# Exploring an antibody interface with a phosphocarrier protein

The target is a phosphocarrier protein from Eggerthellaceae, or possibly one domain of it. Its site consists mostly of helices, with a few strand residues alongside.

Target sequence: MFSEKVTLVNPQGFHMRPASLIVAEVGKHDATVTIVRDGNEIPGNSLMAMMAAGIKCGEEIEIRAEGPEEEAAGRAIVDFIASGMGD

Starting antibody Fv: VH: QVQLVQSGAEVKETGESLNISCKVSGNSEDYDLISWVRQMPGNGLEWMGRINLAGTNINYRPSFQGHVTISADKSTSTAYLQWRSLKASDTAMYYCARHNLELDLETGEILSTWIWGQGTMVTVSS VL: EIVMTQSPLTLPVTPGAPASISCRSSQSLVDDDGYSFLDWYLQKPGQSPQLLIYLVSNRFSGVPDRFSGSGSGTDFTLKISRVEAEDVGVYYCMQSLLSADFGQGTRLEIK

Predicted structure:
């Protein structure tokens, strides 16, 4: 299982564009991606769940990925978040 | 295919408690967001609040906070709307709805839809 | 909370004529990504609301092309190019992402 913590650095956090890009990236991999915030699990393939979570700039979250492509999926999502999600 | 099936119509008296349900059938997820919407006789639609099926994320429209309780049971994929003491003004049609927000991976387009239950008519007499 | 104001509240229309319904929001609906979650619903008598238009102008699957949506910012419009008897009902605009605010409804009537 891939597991790595990452901190959001973009001012708006998970808004529609970056959340959509995460869903699209997760869909490219044979792996299940989960975002963990304060023990609460947020599916990486649910646009609505990510928007509803309200995760903000400066928050640290954990990215978990499990499956045949868990390393590639987890790395891609962590790196995208760490880079500021294109904001 | 996801469907929302609500409990049957209720005829109650003022002061009685009530619990109505909304079962999500098909492929439901713990993070499915279920809203409750009130429609009083002859009036428009009013959003009351929402909950995820895991029961960990609950939001109320402020005017409904404290007047009803929204809850969910993830083991049965069911959301609930509850009153401790009904008033005549609670007479209304109550809908549950799932807000579906998806990315179409082929086109890159966002699909934003609500899937509605059939409604539960609640009639409260004095 | 966003106040959604529709006009007219009652719209009598001759069969085959065009119809136009206005919706105004108390604040801009443009989000940080340029999206406006402004939807239009039709509630036919005795039925649950049914989606017509989402994200201002996108026609939902199965909705006839005589329905169209437009607008931006705080001003939005639903148009029906030729009203048919099956179009009778109450039309609502709604802003929605995580919560919802509905307009008060426009009752379309055939005269």

Numbering runs sequentially along each chain. Initially, heavy-chain CDR-H3 lies against target Met16, Ser20, Val23, Ala24, Leu47 and Met48. The other heavy-chain loops reach target residues including Pro43 and Ala52, while the light-chain loops gather around target Met16 and Met51.

All structures and binding effects here are computed, not measured. Each mutant is built from and compared with the best design so far, called the reference.

## Light-chain V30D

If light-chain V30D goes in, is the complex more or less stable? More stable, by prediction, and this mutant becomes the reference. Neither residue at this CDR-L1 position holds a steady target contact. Elsewhere, heavy-chain Leu105 gains target Val23 and heavy-chain Leu101 loses target Met16, which does not clearly explain the gain.

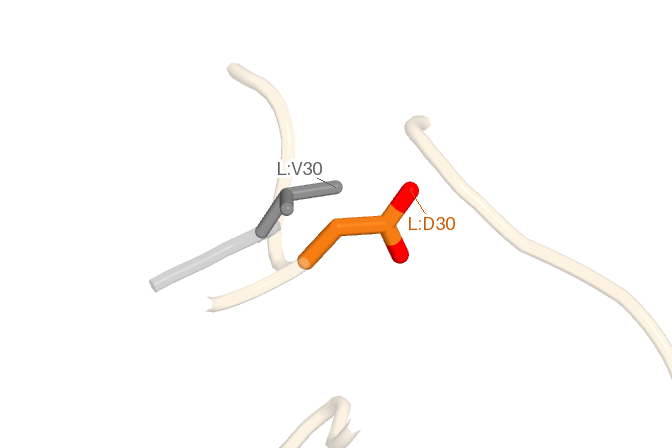
Light-chain V30D, old side chain gray and new orange; target residues, blue in close-ups, are too distant to appear here. Only one of the repeated predictions is pictured each time, with dashes for its possible hydrogen bonds; only those that persist from model to model count as bonds in the text.

## Heavy-chain L103F

How does heavy-chain L103F rate for binding? Harmful, the prediction says. In CDR-H3, leucine rests against target Ser20, Val23 and Ala24, whereas phenylalanine keeps only Ser20. A flat ring probably fits this helical surface less well than a branched side chain.

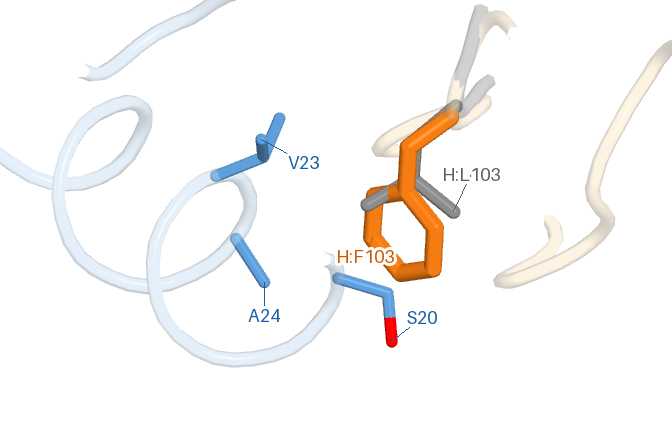
Heavy-chain L103F with target Ser20, Val23 and Ala24.

## Heavy-chain N57W

Does heavy-chain N57W raise, lower or preserve binding? It lowers predicted binding sharply. This CDR-H2 asparagine hydrogen-bonds to the backbone of target Ala52. Tryptophan instead lies against target Glu41, Ile42, Pro43 and Ala49, while heavy-chain Leu103 loses target Val23 and Ala24. The new packing apparently cannot repay the lost bond and disturbed fit.

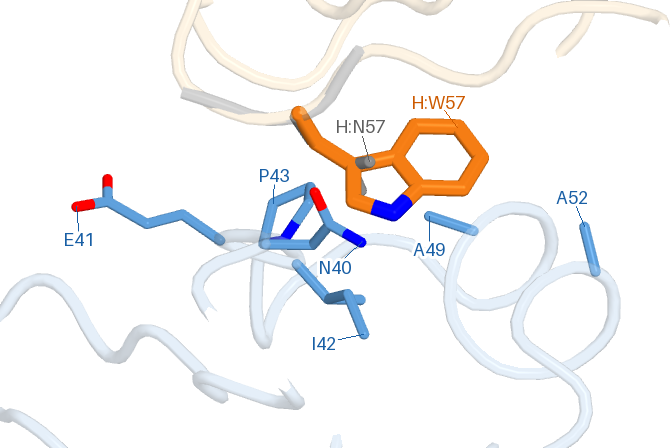
Heavy-chain N57W, the old binder overlaid on the new pose, with target Asn40 to Pro43, Ala49 and Ala52.

## Heavy-chain N57H

Is heavy-chain N57H an upgrade over the reference? No, it is a predicted downgrade. Histidine also gives up the bond to target Ala52 and only grazes target Asn40, while light-chain Leu97 loses target Met51. Polarity alone seems insufficient without asparagine's geometry.

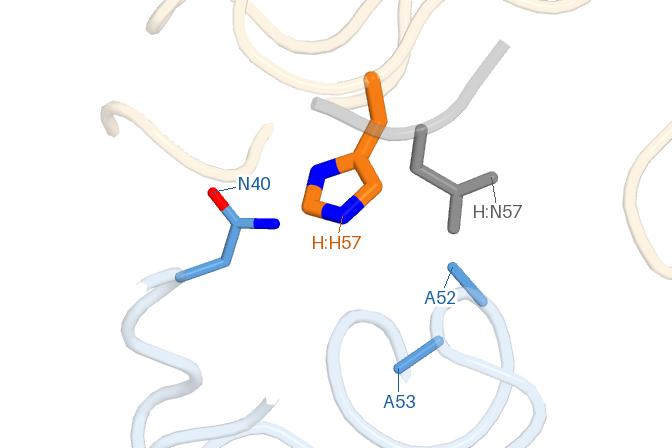
Heavy-chain N57H with target Asn40, Ala52 and Ala53.

## Heavy-chain I110S

Would heavy-chain I110S make the complex more or less stable? Less stable, as modelled. This CDR-H3 isoleucine packs against target Met16, which serine scarcely reaches. Heavy-chain Leu101 picks up that methionine, but apparently cannot replace the lost hydrophobic cover.

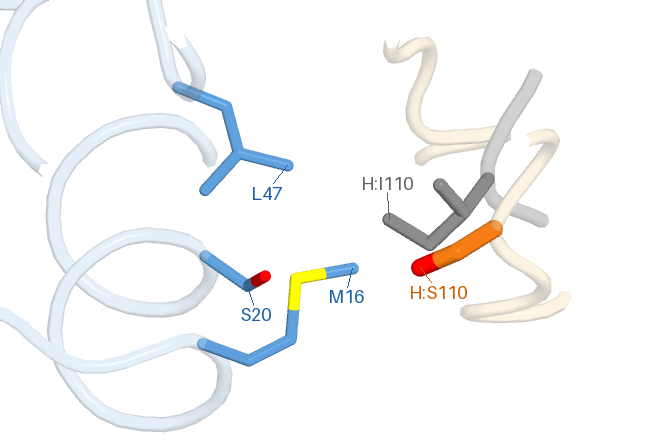
Heavy-chain I110S with target Met16, Ser20 and Leu47.

## Heavy-chain L33F

How would you rate heavy-chain L33F? Beneficial for predicted binding, and this mutant becomes the reference. In CDR-H1, leucine meets only target Met48; phenylalanine also covers target Ala49 and Ala52. Those small alanines plausibly let a ring settle close to the helix. The gain comes despite heavy-chain Leu103 losing target Ala24.

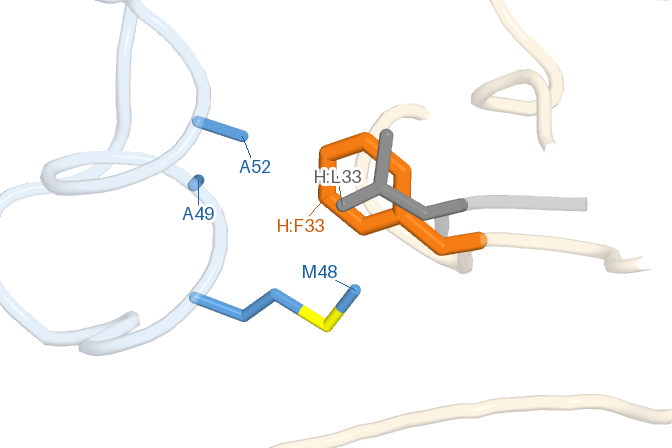
Heavy-chain L33F with target Met48, Ala49 and Ala52.

## Heavy-chain D30T

Does heavy-chain D30T strengthen, weaken or preserve binding? It preserves computed binding, so the reference stands. Neither residue at this CDR-H1 position steadily touches the target, suggesting that the charge matters little.

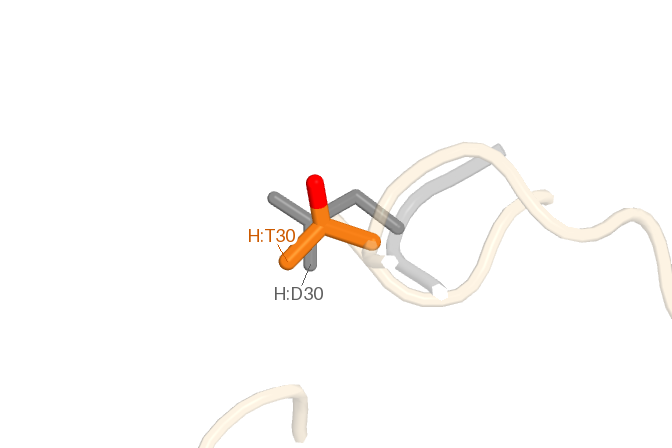
Heavy-chain D30T, with no target residue close enough to draw.

## Light-chain F37Y

Does light-chain F37Y improve on the reference? No, it is a predicted sideways move. Either ring in CDR-L1 sits against target Met16, and the added hydroxyl seems to offer nothing further.

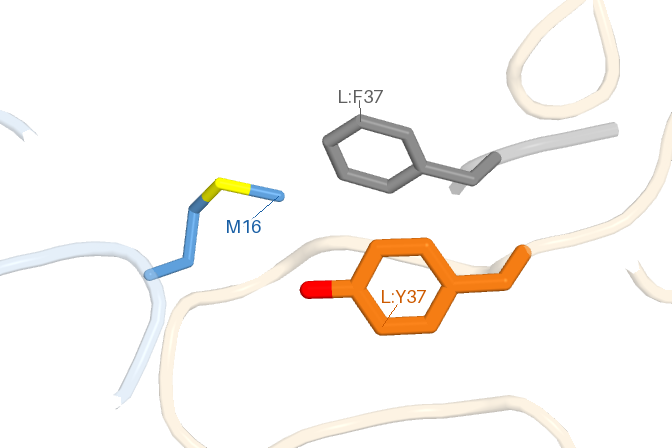
Light-chain F37Y with target Met16.

## Heavy-chain R50T

With heavy-chain R50T, is the complex more or less stable? About equally stable, by prediction. The CDR-H2 arginine only brushes target Met48 and Ala52, and threonine makes no lasting contact. Other contacts shift, but there is probably little to lose here.

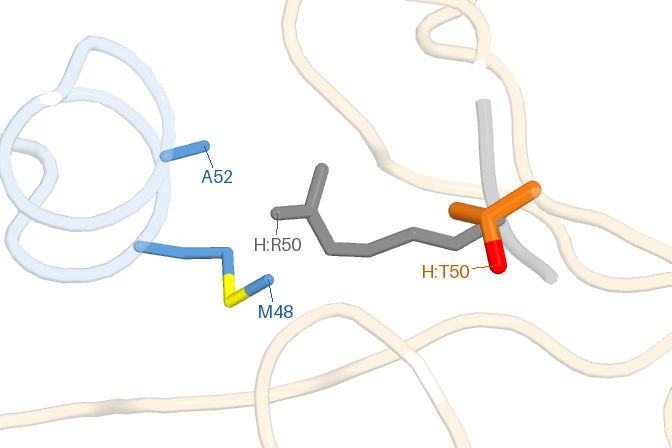
Heavy-chain R50T with target Met48 and Ala52.

## Light-chain L97F

How does light-chain L97F rate for binding? Neutral, as computed. Both side chains in CDR-L3 lean on target Met51, so the larger ring finds no new partner.

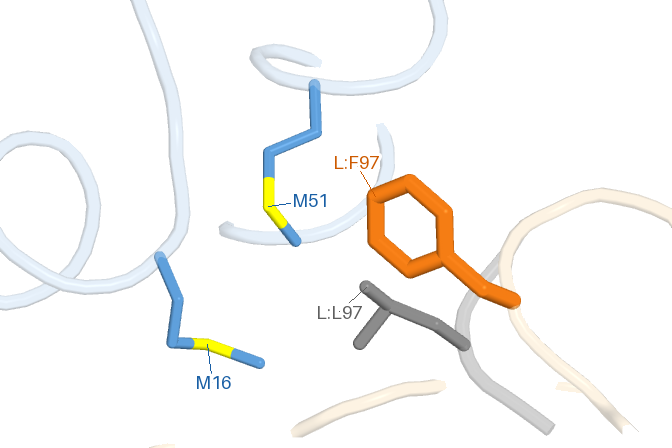
Light-chain L97F with target Met16 and Met51.

## Heavy-chain Y31N

Does heavy-chain Y31N raise, lower or preserve binding? It is expected to preserve it. In the reference, this CDR-H1 tyrosine rests on target Pro43. Asparagine keeps that contact and adds target Ala49, so the ring appears dispensable.

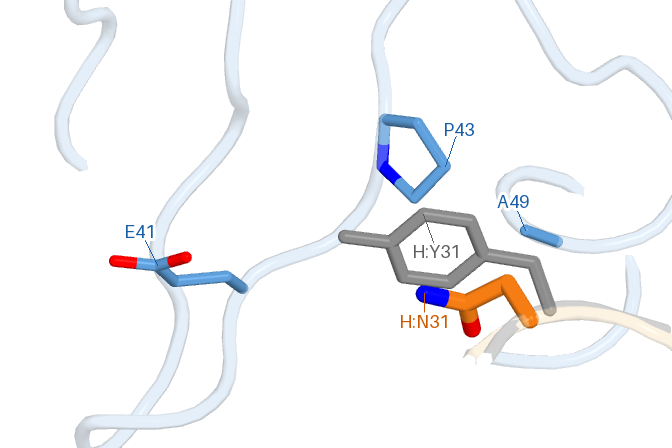
Heavy-chain Y31N with target Glu41, Pro43 and Ala49.

## Heavy-chain F33W

Is heavy-chain F33W an upgrade? No, it is a large predicted downgrade. Tryptophan retains target Met48 and Ala52 but loses Ala49, and light-chain Leu97 comes off target Met51. The double ring may be too bulky for a space that phenylalanine fills better than leucine.

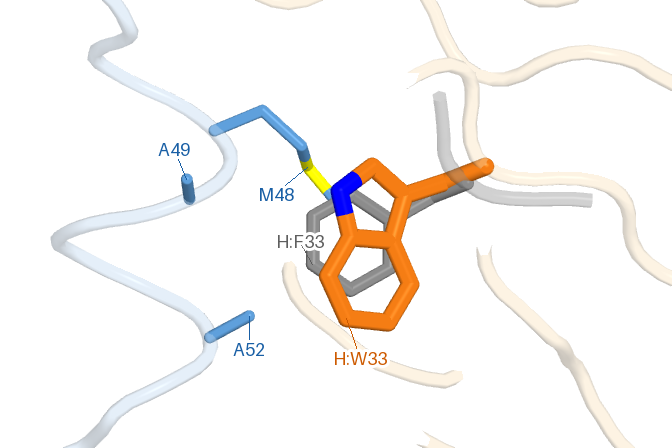
Heavy-chain F33W with target Met48, Ala49 and Ala52.

## Light-chain D30V

If light-chain D30V restores the original valine, is the complex more or less stable? About equally stable, as modelled, so aspartate stays. Again, neither residue has a steady target contact. This neutral reversal casts doubt on how much aspartate contributes, at least with heavy-chain Phe33 present.

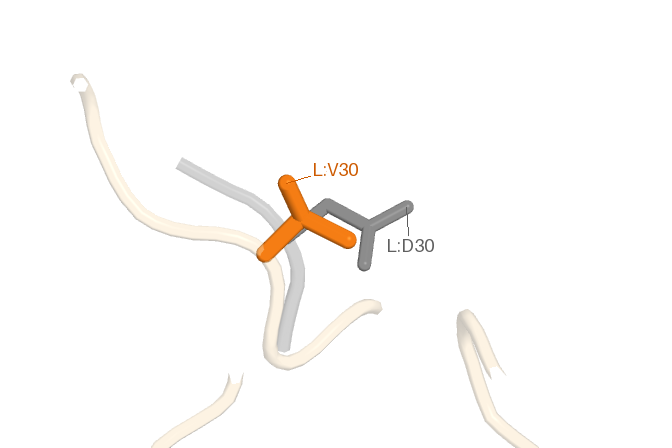
Light-chain D30V, with no target residue near enough to show.

## Heavy-chain L101P

How would you rate heavy-chain L101P? Harmful to predicted binding. Leucine spans target Leu47 and Met48, but proline keeps only Met48, and heavy-chain His99 loses its contact with that methionine. Proline's short reach and constrained backbone may both unsettle CDR-H3.

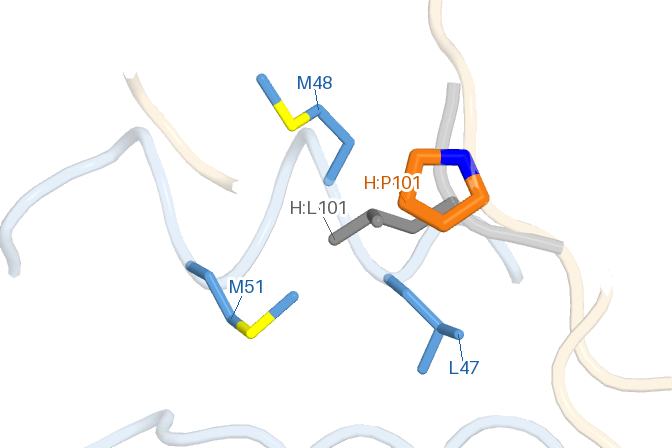
Heavy-chain L101P with target Leu47, Met48 and Met51.

## Heavy-chain L103H

Does heavy-chain L103H strengthen, weaken or preserve binding? It weakens modelled binding. Histidine keeps target Ser20 but loses Val23, as phenylalanine does. Two chemically different rings sharing this loss suggests that leucine's shape matters.

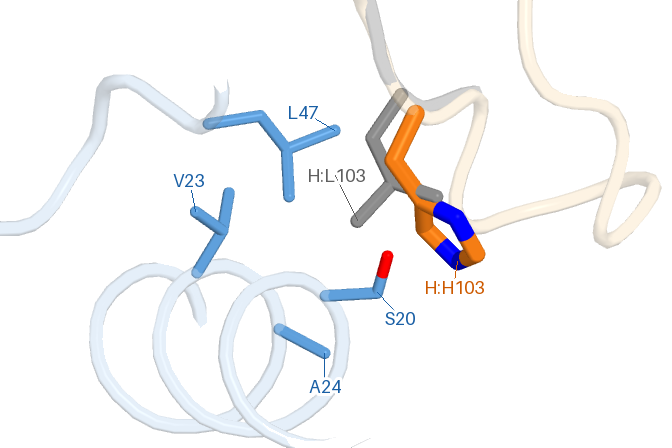
Heavy-chain L103H with target Ser20, Val23, Ala24 and Leu47.

## Heavy-chain T56D

Is heavy-chain T56D a step up from the reference? No, the prediction puts them about level. Both residues merely skim target Asn40 from CDR-H2, and the new charge finds no evident partner.

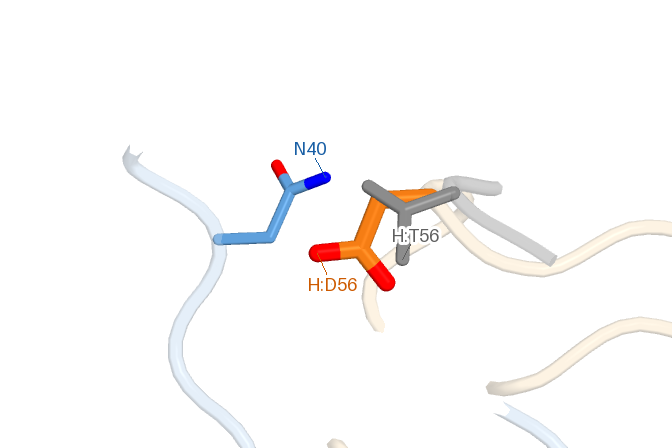
Heavy-chain T56D with target Asn40.

## Heavy-chain L101H

Would heavy-chain L101H leave the complex more or less stable? About equally stable, as computed. Histidine trades target Met48 for Met16 while keeping Leu47. Unlike proline, it also leaves heavy-chain His99 against target Met48, which may help explain why it is tolerated.

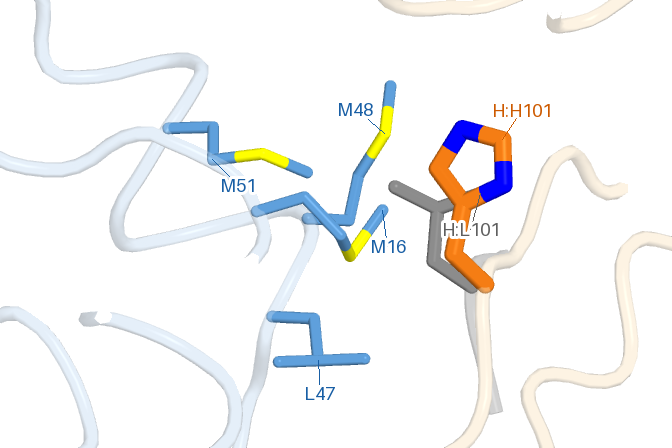
Heavy-chain L101H with target Met16, Leu47, Met48 and Met51.

## Light-chain L98Y

How does light-chain L98Y rate for binding? Harmful, by prediction. This CDR-L3 leucine nestles against target Met51 and Ala52, whereas tyrosine holds no steady contact. The longer, stiffer side chain probably cannot occupy the same space.

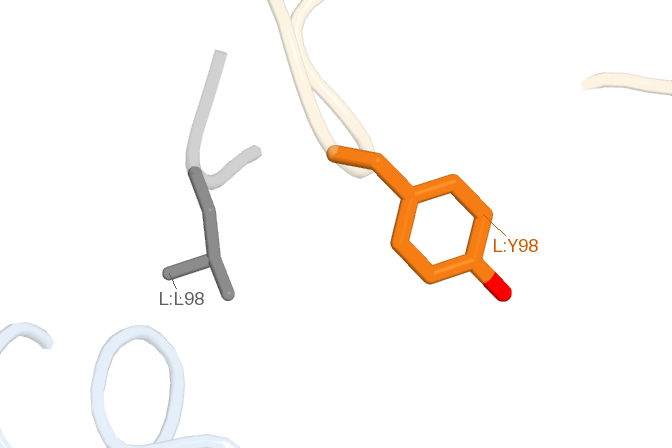
Light-chain L98Y, the old binder overlaid on the new pose, with no target residue close enough to draw.

## What the target wants from a binder

The best design carries two substitutions, light-chain V30D and heavy-chain L33F. Its predicted binding is far better than the starting antibody's, with moderate confidence in the modelled interface.

Final sequence: VH: QVQLVQSGAEVKETGESLNISCKVSGNSEDYDFISWVRQMPGNGLEWMGRINLAGTNINYRPSFQGHVTISADKSTSTAYLQWRSLKASDTAMYYCARHNLELDLETGEILSTWIWGQGTMVTVSS VL: EIVMTQSPLTLPVTPGAPASISCRSSQSLDDDDGYSFLDWYLQKPGQSPQLLIYLVSNRFSGVPDRFSGSGSGTDFTLKISRVEAEDVGVYYCMQSLLSADFGQGTRLEIK

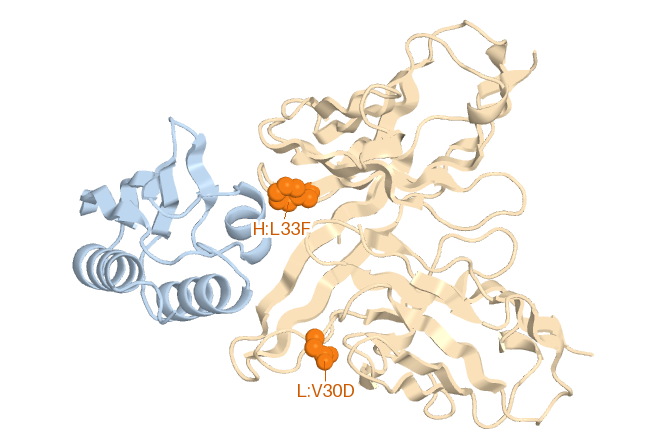
The final complex, target pale blue and binder pale orange, with light-chain V30D and heavy-chain L33F as orange spheres.

The predictions favor closely fitted hydrophobic packing on the target's helices. Heavy-chain position 33 does best with phenylalanine over target Met48, Ala49 and Ala52. Branched nonpolar side chains suit the surrounding patches: heavy-chain Leu103 on target Ser20 and Val23, heavy-chain Ile110 on target Met16 and Leu47, and light-chain Leu98 on target Met51 and Ala52. Heavy-chain Asn57 supplies the favored polar anchor, a hydrogen bond to the backbone of target Ala52.

There is more freedom at heavy-chain position 101, where leucine or histidine reaches target Leu47. The substitutions tried at heavy-chain positions 30, 31, 50 and 56 and light-chain positions 37 and 97 are also tolerated.

The predictions disfavor tryptophan at heavy-chain 33, aromatic rings at heavy-chain 57 and 103, proline at heavy-chain 101, serine at heavy-chain 110 and tyrosine at light-chain 98. Added bulk appears to help only where it extends existing packing and leaves the backbone hydrogen bond intact.